The target is bacterial ribosomal RNA small subunit methyltransferase I. Its binding site is a largely polar patch of exposed loops bordered by helices and strands.

Target sequence: MTTGRLLLAATPLGQAGDASARLVAALRSADVVAAEDTRRIRTLAQTLDVTPSGKVVSFFDQNEAARVPWLVEEIAAGATVLVVSDAGMPLVSDPGYRLVTACVAAGQRVECLPGPSAVTTALAVSGLPCDRFCFEGFAPRKHAARLTWFGALAAEPRTWVFFESPRRLAECLRDAAARLGADRQAVVCRELTKTHEEVRRGTLGELAEWAADGVLGEITVVVAGAVARVDVDELVAEVVARVDAGAGVKDACAEVIAANPGAPSRRDLYDAVLRARQ

Starting minibinder, 74 residues: MSEEERRELERRIAELRREKKRAQQEWLRKDDEYKRKRAEEGENPEAAGENAAARAELDRVMDEYYRAKERLSA

Predicted starting complex, target first:
């Protein structure tokens, strides 16, 4: 008897060739395949020339709680249970967290077959810092909820990622611009890995205008983190130190501003420096 | 359901689980052979028929297993 286990496997975003050999083997041999959309996973399997040998069941947000006890029991009986989403790494905006938590609590093996992820793919092509990042899921569907949601993220210093439907993207980006600032840098990734992939970089204001005519396909948005507030008194002290060393006041302000993201305007810093020198 | 009926159902489920595993392994073997012959020779009706027969047996045993599991949970 083989020991039962939970396997979480990534599926292609849009290129069947991105399916790992381990995904193909798991689709073939798993005793249960729990898929967000059973038709989509069967289509992928057909494209990969593999037929699941086990039972294929639906597994999505609304039925996750009901499925978990049954799946845990199958694993306890020695079954391999494979969880996949429609595309990418499962659990990322997909069901599976309750199942993973239950398997861990039961002492069952939980393994991941690595592979494509829209989140990490978007980060990799964004050109924004990605050494630290947040994934915030899908933007809320309703305008007021989106404004509250963006407001809660306005000061987030890390690059962060969210999903949106193409139908709502323009309105969503306008709401983002309203709460985060129209000058905030962002990247819209459309149709990652697919034939008509588009990666559009710009400010939120520019991206909202670009999206106004309508966009198609699956959307991942990467937002630059908020620039840390800079202590104006520290910047004034730095300017004064440069002036005391012989620099002109206006030149020193320009240098300090250039060295400090988030610095105030040249006029504001200059005025603050003049006040401090009285 | 009586305690005796429950224990008998549990025994049948254990038997079906073993039978399911055997049928799964047999179908996987036939599917490998079918795909290998397809790659070497093109269409092969005998291998295709053996694959389909092994698959039908696997499907039958899977259905019995999951129906029995459902009865135990009722």
């Amino acid at each position: 008897m083989t020991t039962g286990r939970l396997l979480l496997a990534a599926t292609p975003l849009g290129q069947a060739g991105d399916a790992s050999a381990r995904l193909v083997a798991a689709l073939r041999s798993a005793d249960v395949v729990a898929a967000e959309d059973t038709r989509r996973i069967r289509t992928l399997a057909q494209t990969l020339d593999v037929t699941p040998s086990g039972k294929v069941v639906s597994f999505f947000d609304q039925n996750e709680a009901a499925r978990v006890p049954w799946l845990v029991e199958e694993i306890a009986a020695g079954a391999t249970v494979l969880v996949v989403s429609d595309a990418g790494m499962p659990l990322v905006s997909d069901p599976g967290y309750r199942l993973v938590t239950a398997c861990v609590a039961a002492g069952q093996r939980v393994e991941c077959l690595p592979g494509p992820s829209a989140v990490t793919t978007a980060l990799a092509v964004s050109g924004l810092p990605c050494d630290r990042f947040c994934f915030e899921g899908f933007a809320p569907r309703k305008h007021a909820a989106r404004l509250t949601w963006f407001g809660a993220l306005a000061a987030e210093p890390r690059t962060w990622v969210f999903f949106e439907s193409p139908r709502r993207l323009a309105e969503c980006l306008r709401d983002a611009a309203a709460r985060l600032g129209a000058d905030r840098q962002a990247v819209v990734c459309r149709e990652l890995t697919k034939t008509h992939e588009e990666v559009r970089r710009g400010t939120l204001g520019e991206l909202a205008e670009w999206a106004a005519d309508g966009v198609l396909g699956e959307i991942t948005v990467v937002v630059a983190g908020a620039v840390a507030r800079v202590d104006v008194d520290e910047l004034v002290a730095e300017v004064v130190a440069r002036v005391d060393a012989g620099a002109g006041v206006k030149d020193a302000c320009a240098e300090v501003i250039a060295a400090n993201p988030g610095a105030p305007s040249r006029r504001d810093l200059y005025d603050a420096v003049l006040r401090a020198r009285q | 359901m009586s305690e005796e009926e429950r224990r008998e159902l549990e025994r049948r489920i254990a038997e079906l689980r073993r039978e399911k595993k055997r049928a799964q392994q047999e179908w996987l073997r036939k599917d490998d052979e079918y795909k290998r012959k397809r790659a070497e020779e093109g269409e092969n009706p005998e291998a295709a028929g053996e694959n389909a027969a092994a698959r039908a047996e696997l499907d039958r045993v899977m259905d019995e297993y999951y129906r029995a599991k459902e009865r135990l949970s009722a």

Two binder helices face the target loop D49–G54, flanked by target R28, D31, K55, W70 and E74. All structures and outcomes here are computed, with no experimental check. Each step makes one or two swaps in the template, the best design so far.

Q: Binder Q24 hydrogen-bonds to target S53 and the S29 backbone, and binder Y65 to target E74. If the template acquires Q24→L and Y65→F, which way does binding move?

A: Sharply downward, the prediction says. The variant finds no reliable placement. Both swaps remove hydrogen-bonding groups, a plausible cause, though their effects cannot be separated.

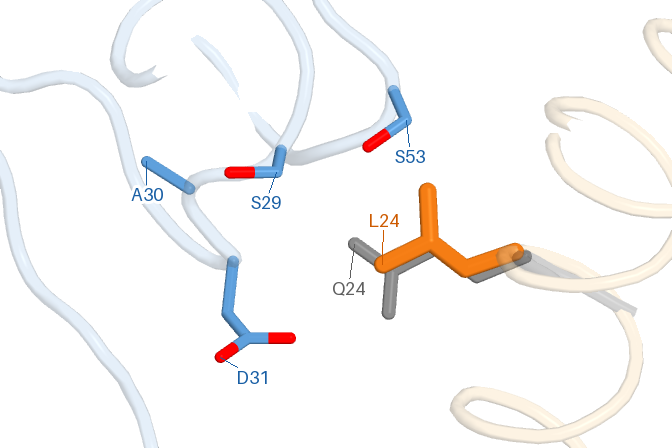
Q24→L, overlaid on the template's pose, near target S29, D31 and S53 (old side chain gray, new orange, target blue). These views use one predicted model apiece and draw its polar contacts as dashes; the discussion ignores those that don't recur across predictions.

Q: Binder R17, in the first helix, rests against target A77. Which binds more tightly, the R17→M variant or the template?

A: The variant, by a wide predicted margin, and it becomes the template. M17 only grazes target A77, and binder Y65 loses its packing against target E74, so the contacts do not explain the gain.

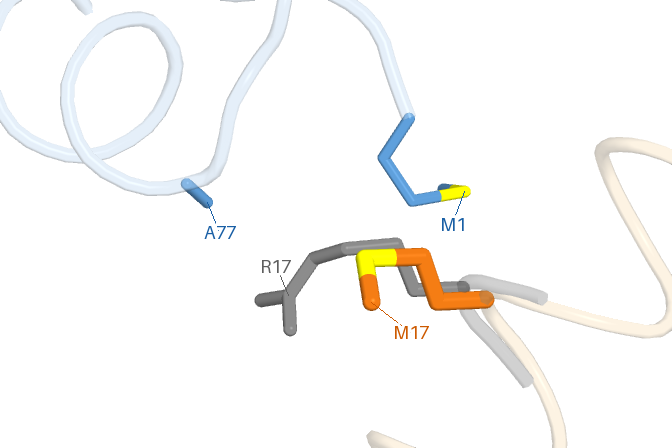
R17→M near target M1 and A77.

Q: Binder E10 has no lasting target contact, while M62, in the second helix, lies against target G54. Do E10→K and M62→K compromise binding?

A: No, predicted binding improves, and both swaps carry forward. K10 remains unengaged, but K62 keeps the packing and hydrogen-bonds to the target backbone at S53 and G54. Lysine's amino group suits exposed carbonyls, though neither swap is tested alone. Binder K21 also gains a hydrogen bond to the target G78 backbone.

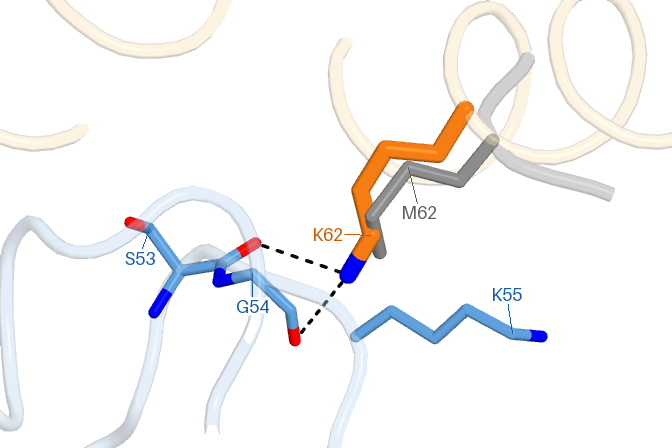
M62→K near target S53, G54 and K55.

Q: Binder R18 brushes target M1, and Y65 hydrogen-bonds to target E74. Do R18→K and Y65→L leave binding better or worse?

A: Far worse, as modelled. K18 keeps the faint contact, but L65 lets go, and binder Y66 slips off target K55 and W70. Leucine may lack the reach and polarity to anchor this stretch.

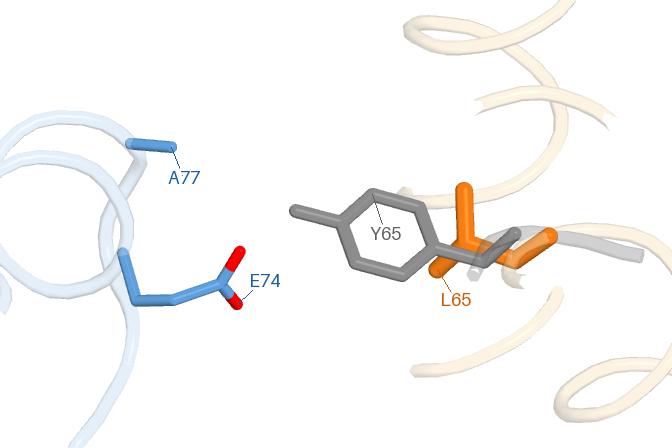
Y65→L near target E74 and A77.

Q: Binder W27, in the first helix, covers target T51 and S53. Does binding rise after W27→F?

A: No, the prediction stays flat, and the template keeps W27. Although contacts shift elsewhere, F27 covers the same residues, suggesting that a smaller aromatic ring suffices.

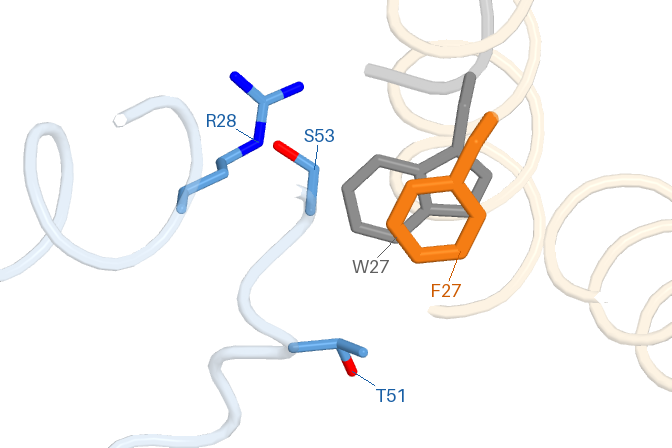
W27→F near target R28, T51 and S53.

Q: Binder R38 forms a salt bridge with target D49, and Y66 leans on target K55 and W70. Do R38→M and Y66→T weaken or strengthen the association?

A: They greatly weaken the predicted association. Neither new residue holds a contact, probably because methionine lacks the charge and threonine the broad ring.

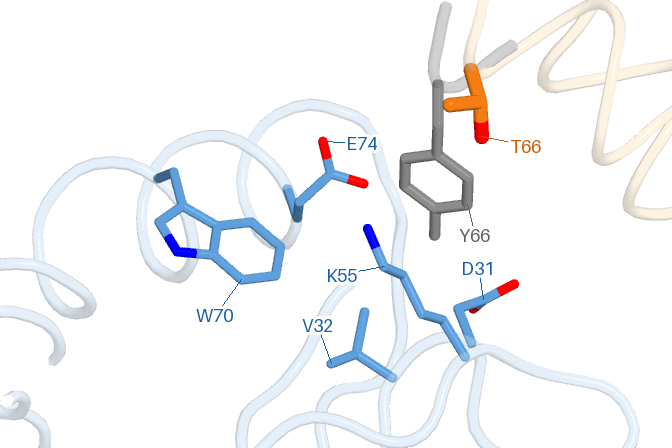
Y66→T near target K55 and W70.

Q: Binder R55 hydrogen-bonds to the target backbone at P52, and K62 at target S53 and G54. With R55→N and K62→N, where does binding go?

A: Steeply downward in the prediction, with no dependable bound arrangement. Asparagine can donate hydrogen bonds, but it is neutral and may be too short to reach the loop.

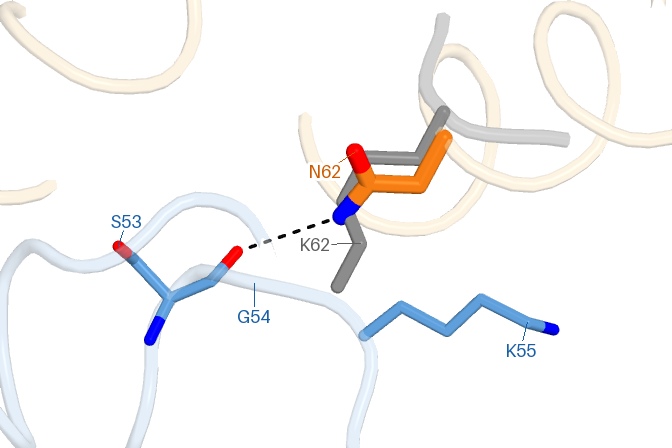
K62→N near target S53, G54 and K55.

Q: Binder R38 pairs with target D49. Which holds the target more tightly, the R38→K variant or the template?

A: Neither; they are predicted to be equivalent, and R38 stays. K38 has no lasting contact, so this bridge seems dispensable. That casts suspicion on Y66→T in the earlier pair, although lysine retains a charge that methionine lacks.

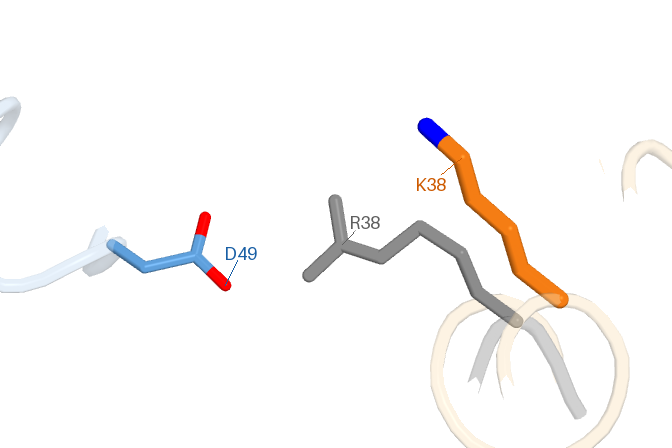
R38→K near target D49.

Q: Binder W27 sits over target T51 and S53, while binder S73 has no regular partner. Do W27→Y and S73→A compromise binding?

A: No, computed binding roughly matches the template, which stands. Y27 packs against target S53 but no longer T51, and binder A73 stays unengaged. Position 27 appears tolerant of different aromatic rings.

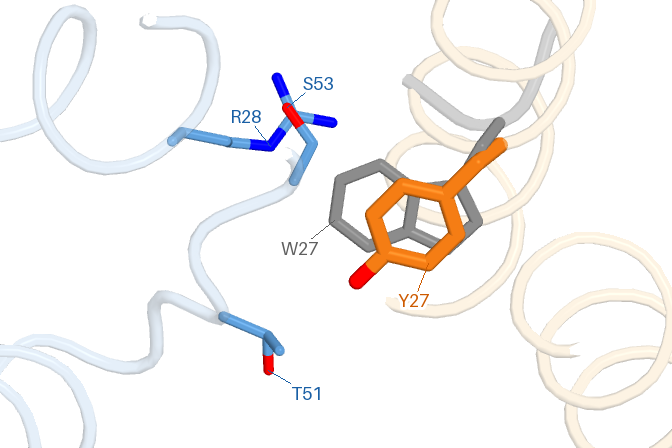
W27→Y near target R28, T51 and S53.

Q: Binder D32, in the first helix, forms a salt bridge with target R28. Is binding better or worse with D32→E?

A: Neither; predicted binding is about equal, and the swap is set aside. E32 loses the bridge, which may matter little because binder D31 also pairs with target R28.

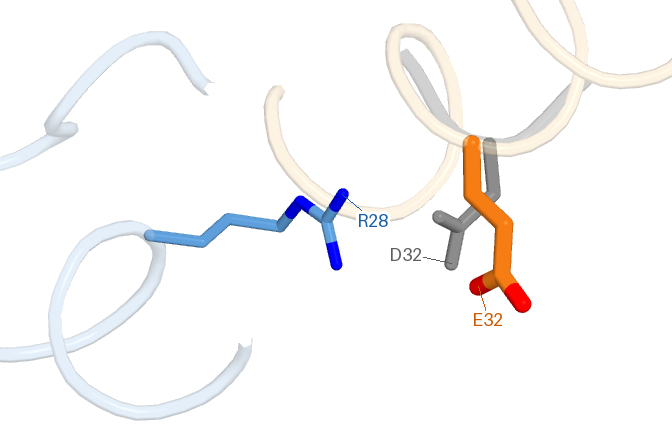
D32→E near target R28.

Q: Binder D31 and D32 both pair with target R28. Does binding rise after D31→T and D32→P?

A: No, it is predicted to fall sharply. Both new residues merely skim target R28, and binder K35 replaces R38 in the salt bridge to target D49. Losing both acids may be responsible, or proline may distort the helix.

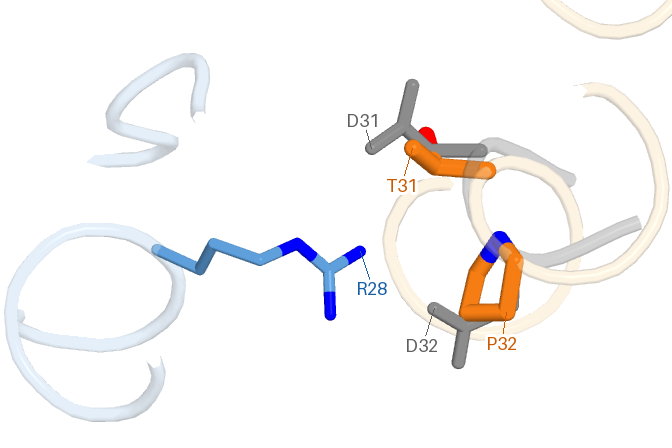
Binder D31→T and D32→P near target R28.

Q: Binder K69, late in the second helix, forms a salt bridge with target E74. Does K69→M weaken or strengthen the association?

A: It does neither in the prediction, so K69 remains. M69 settles against target E73, while binder Q24 and R55 gain packing on target S53. These may offset losing the bridge and binder Y66's contact with target W70.

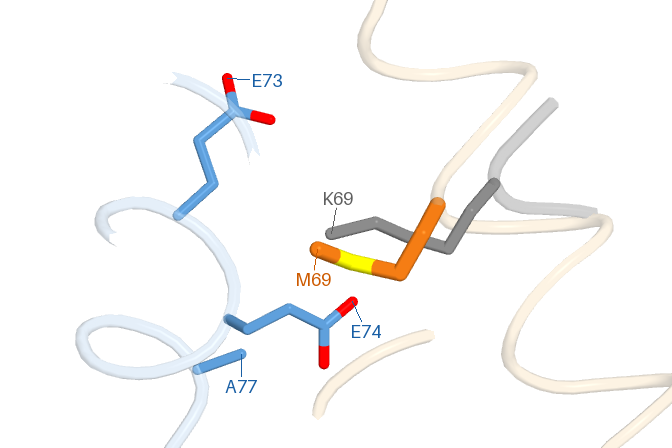
K69→M near target E73, E74 and A77.

Q: Binder M17 now lies along target A77, G78 and A79, and D32 pairs with target R28. If the template takes M17→R and D32→G, which way does binding move?

A: Upward, as computed, and both swaps enter the template. R17 packs only against target A77, G32 scarcely reaches target R28, and binder Q24 regains packing on target S53. The contacts offer no clear explanation. Since this reverses an earlier favorable swap, position 17 may depend on context, or glycine may outweigh a cost there.

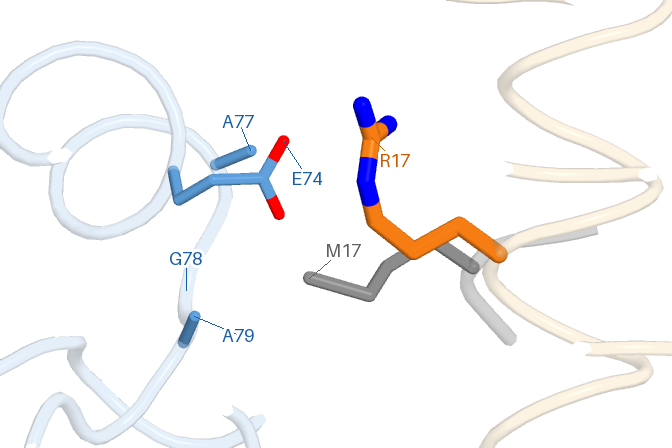
M17→R near target A77, G78 and A79.

Q: Binder K35 packs against target D49 and hydrogen-bonds to its backbone, while R55 bonds to the target P52 backbone. Which binds more tightly, the template or a variant with K35→R and R55→E?

A: The template, by a large predicted margin. R35 adds a salt bridge to target D49 and a hydrogen bond to target T51, but E55 only brushes that threonine. Glutamate cannot donate to a backbone carbonyl, a loss that may outweigh the added contacts.

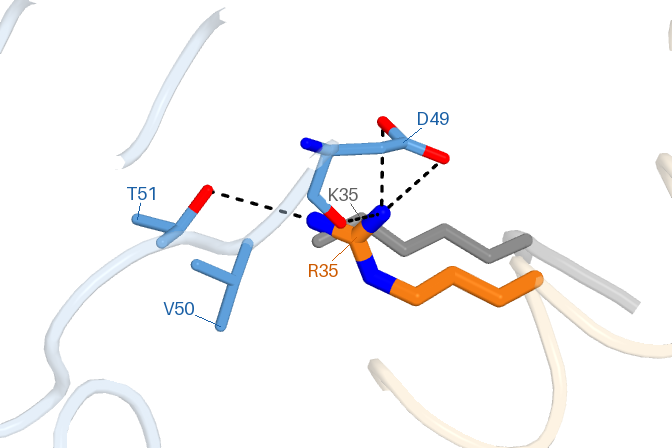
K35→R near target D49, V50 and T51.

Q: Binder Y66 rests on target K55 and W70. Does Y66→D compromise binding?

A: Yes, predicted binding declines. D66 forms a salt bridge with target K55, but the ring's packing disappears, as does binder Q24's packing on target S53. Aromatic bulk seems worth more here than a charge pair.

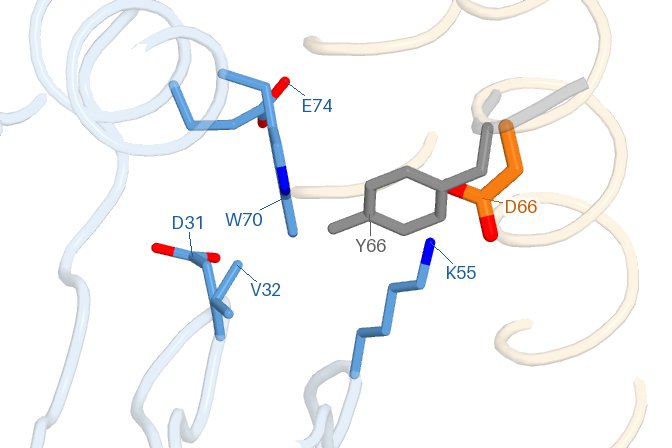
Y66→D near target K55 and W70.

Q: Binder K20 forms a salt bridge with target D31, and R55 bonds to the target P52 backbone. Do K20→Y and R55→L leave binding better or worse?

A: Much worse by prediction, and no trustworthy placement emerges. Each swap removes a positively charged hydrogen-bond donor, so either could be responsible.

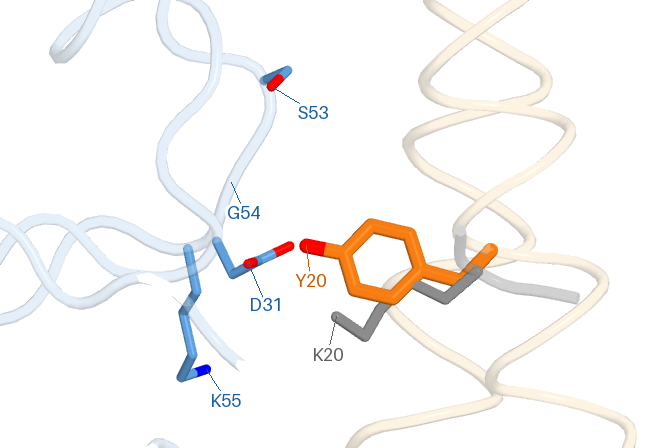
K20→Y near target D31, S53, G54 and K55.

The best design carries E10→K, D32→G and M62→K, with position 17 back to arginine. It has a confidently modelled interface and is predicted to bind far better than the start.

Final sequence: MSEEERRELKRRIAELRREKKRAQQEWLRKDGEYKRKRAEEGENPEAAGENAAARAELDRVKDEYYRAKERLSA

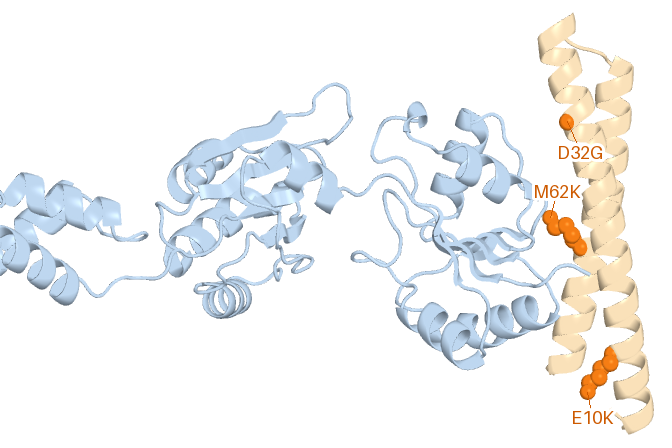
The final complex, with the target pale blue, the binder pale orange and side chains that differ from the start as orange spheres.

The predictions favor long, positive hydrogen-bond donors at binder positions 55 and 62, facing the target backbone from P52 to G54. They also favor tyrosine at binder 65 for target E74, and an aromatic ring at 66 for target K55 and W70. Binder Q24, bonded to target S29 and S53, and K20, paired with target D31, look worth keeping. Of these preferences, only that at 66 is supported by a lone swap.

There appears to be more freedom elsewhere in the binder: 27 accepts other aromatics, 38 lysine and 69 methionine, while 32 can give up its salt bridge with binder D31 in place. The predictions disfavor short or acidic replacements at binder 55 and 66, nonpolar ones at 24, 55 and 65, and losing the acid at 31 while putting proline at 32.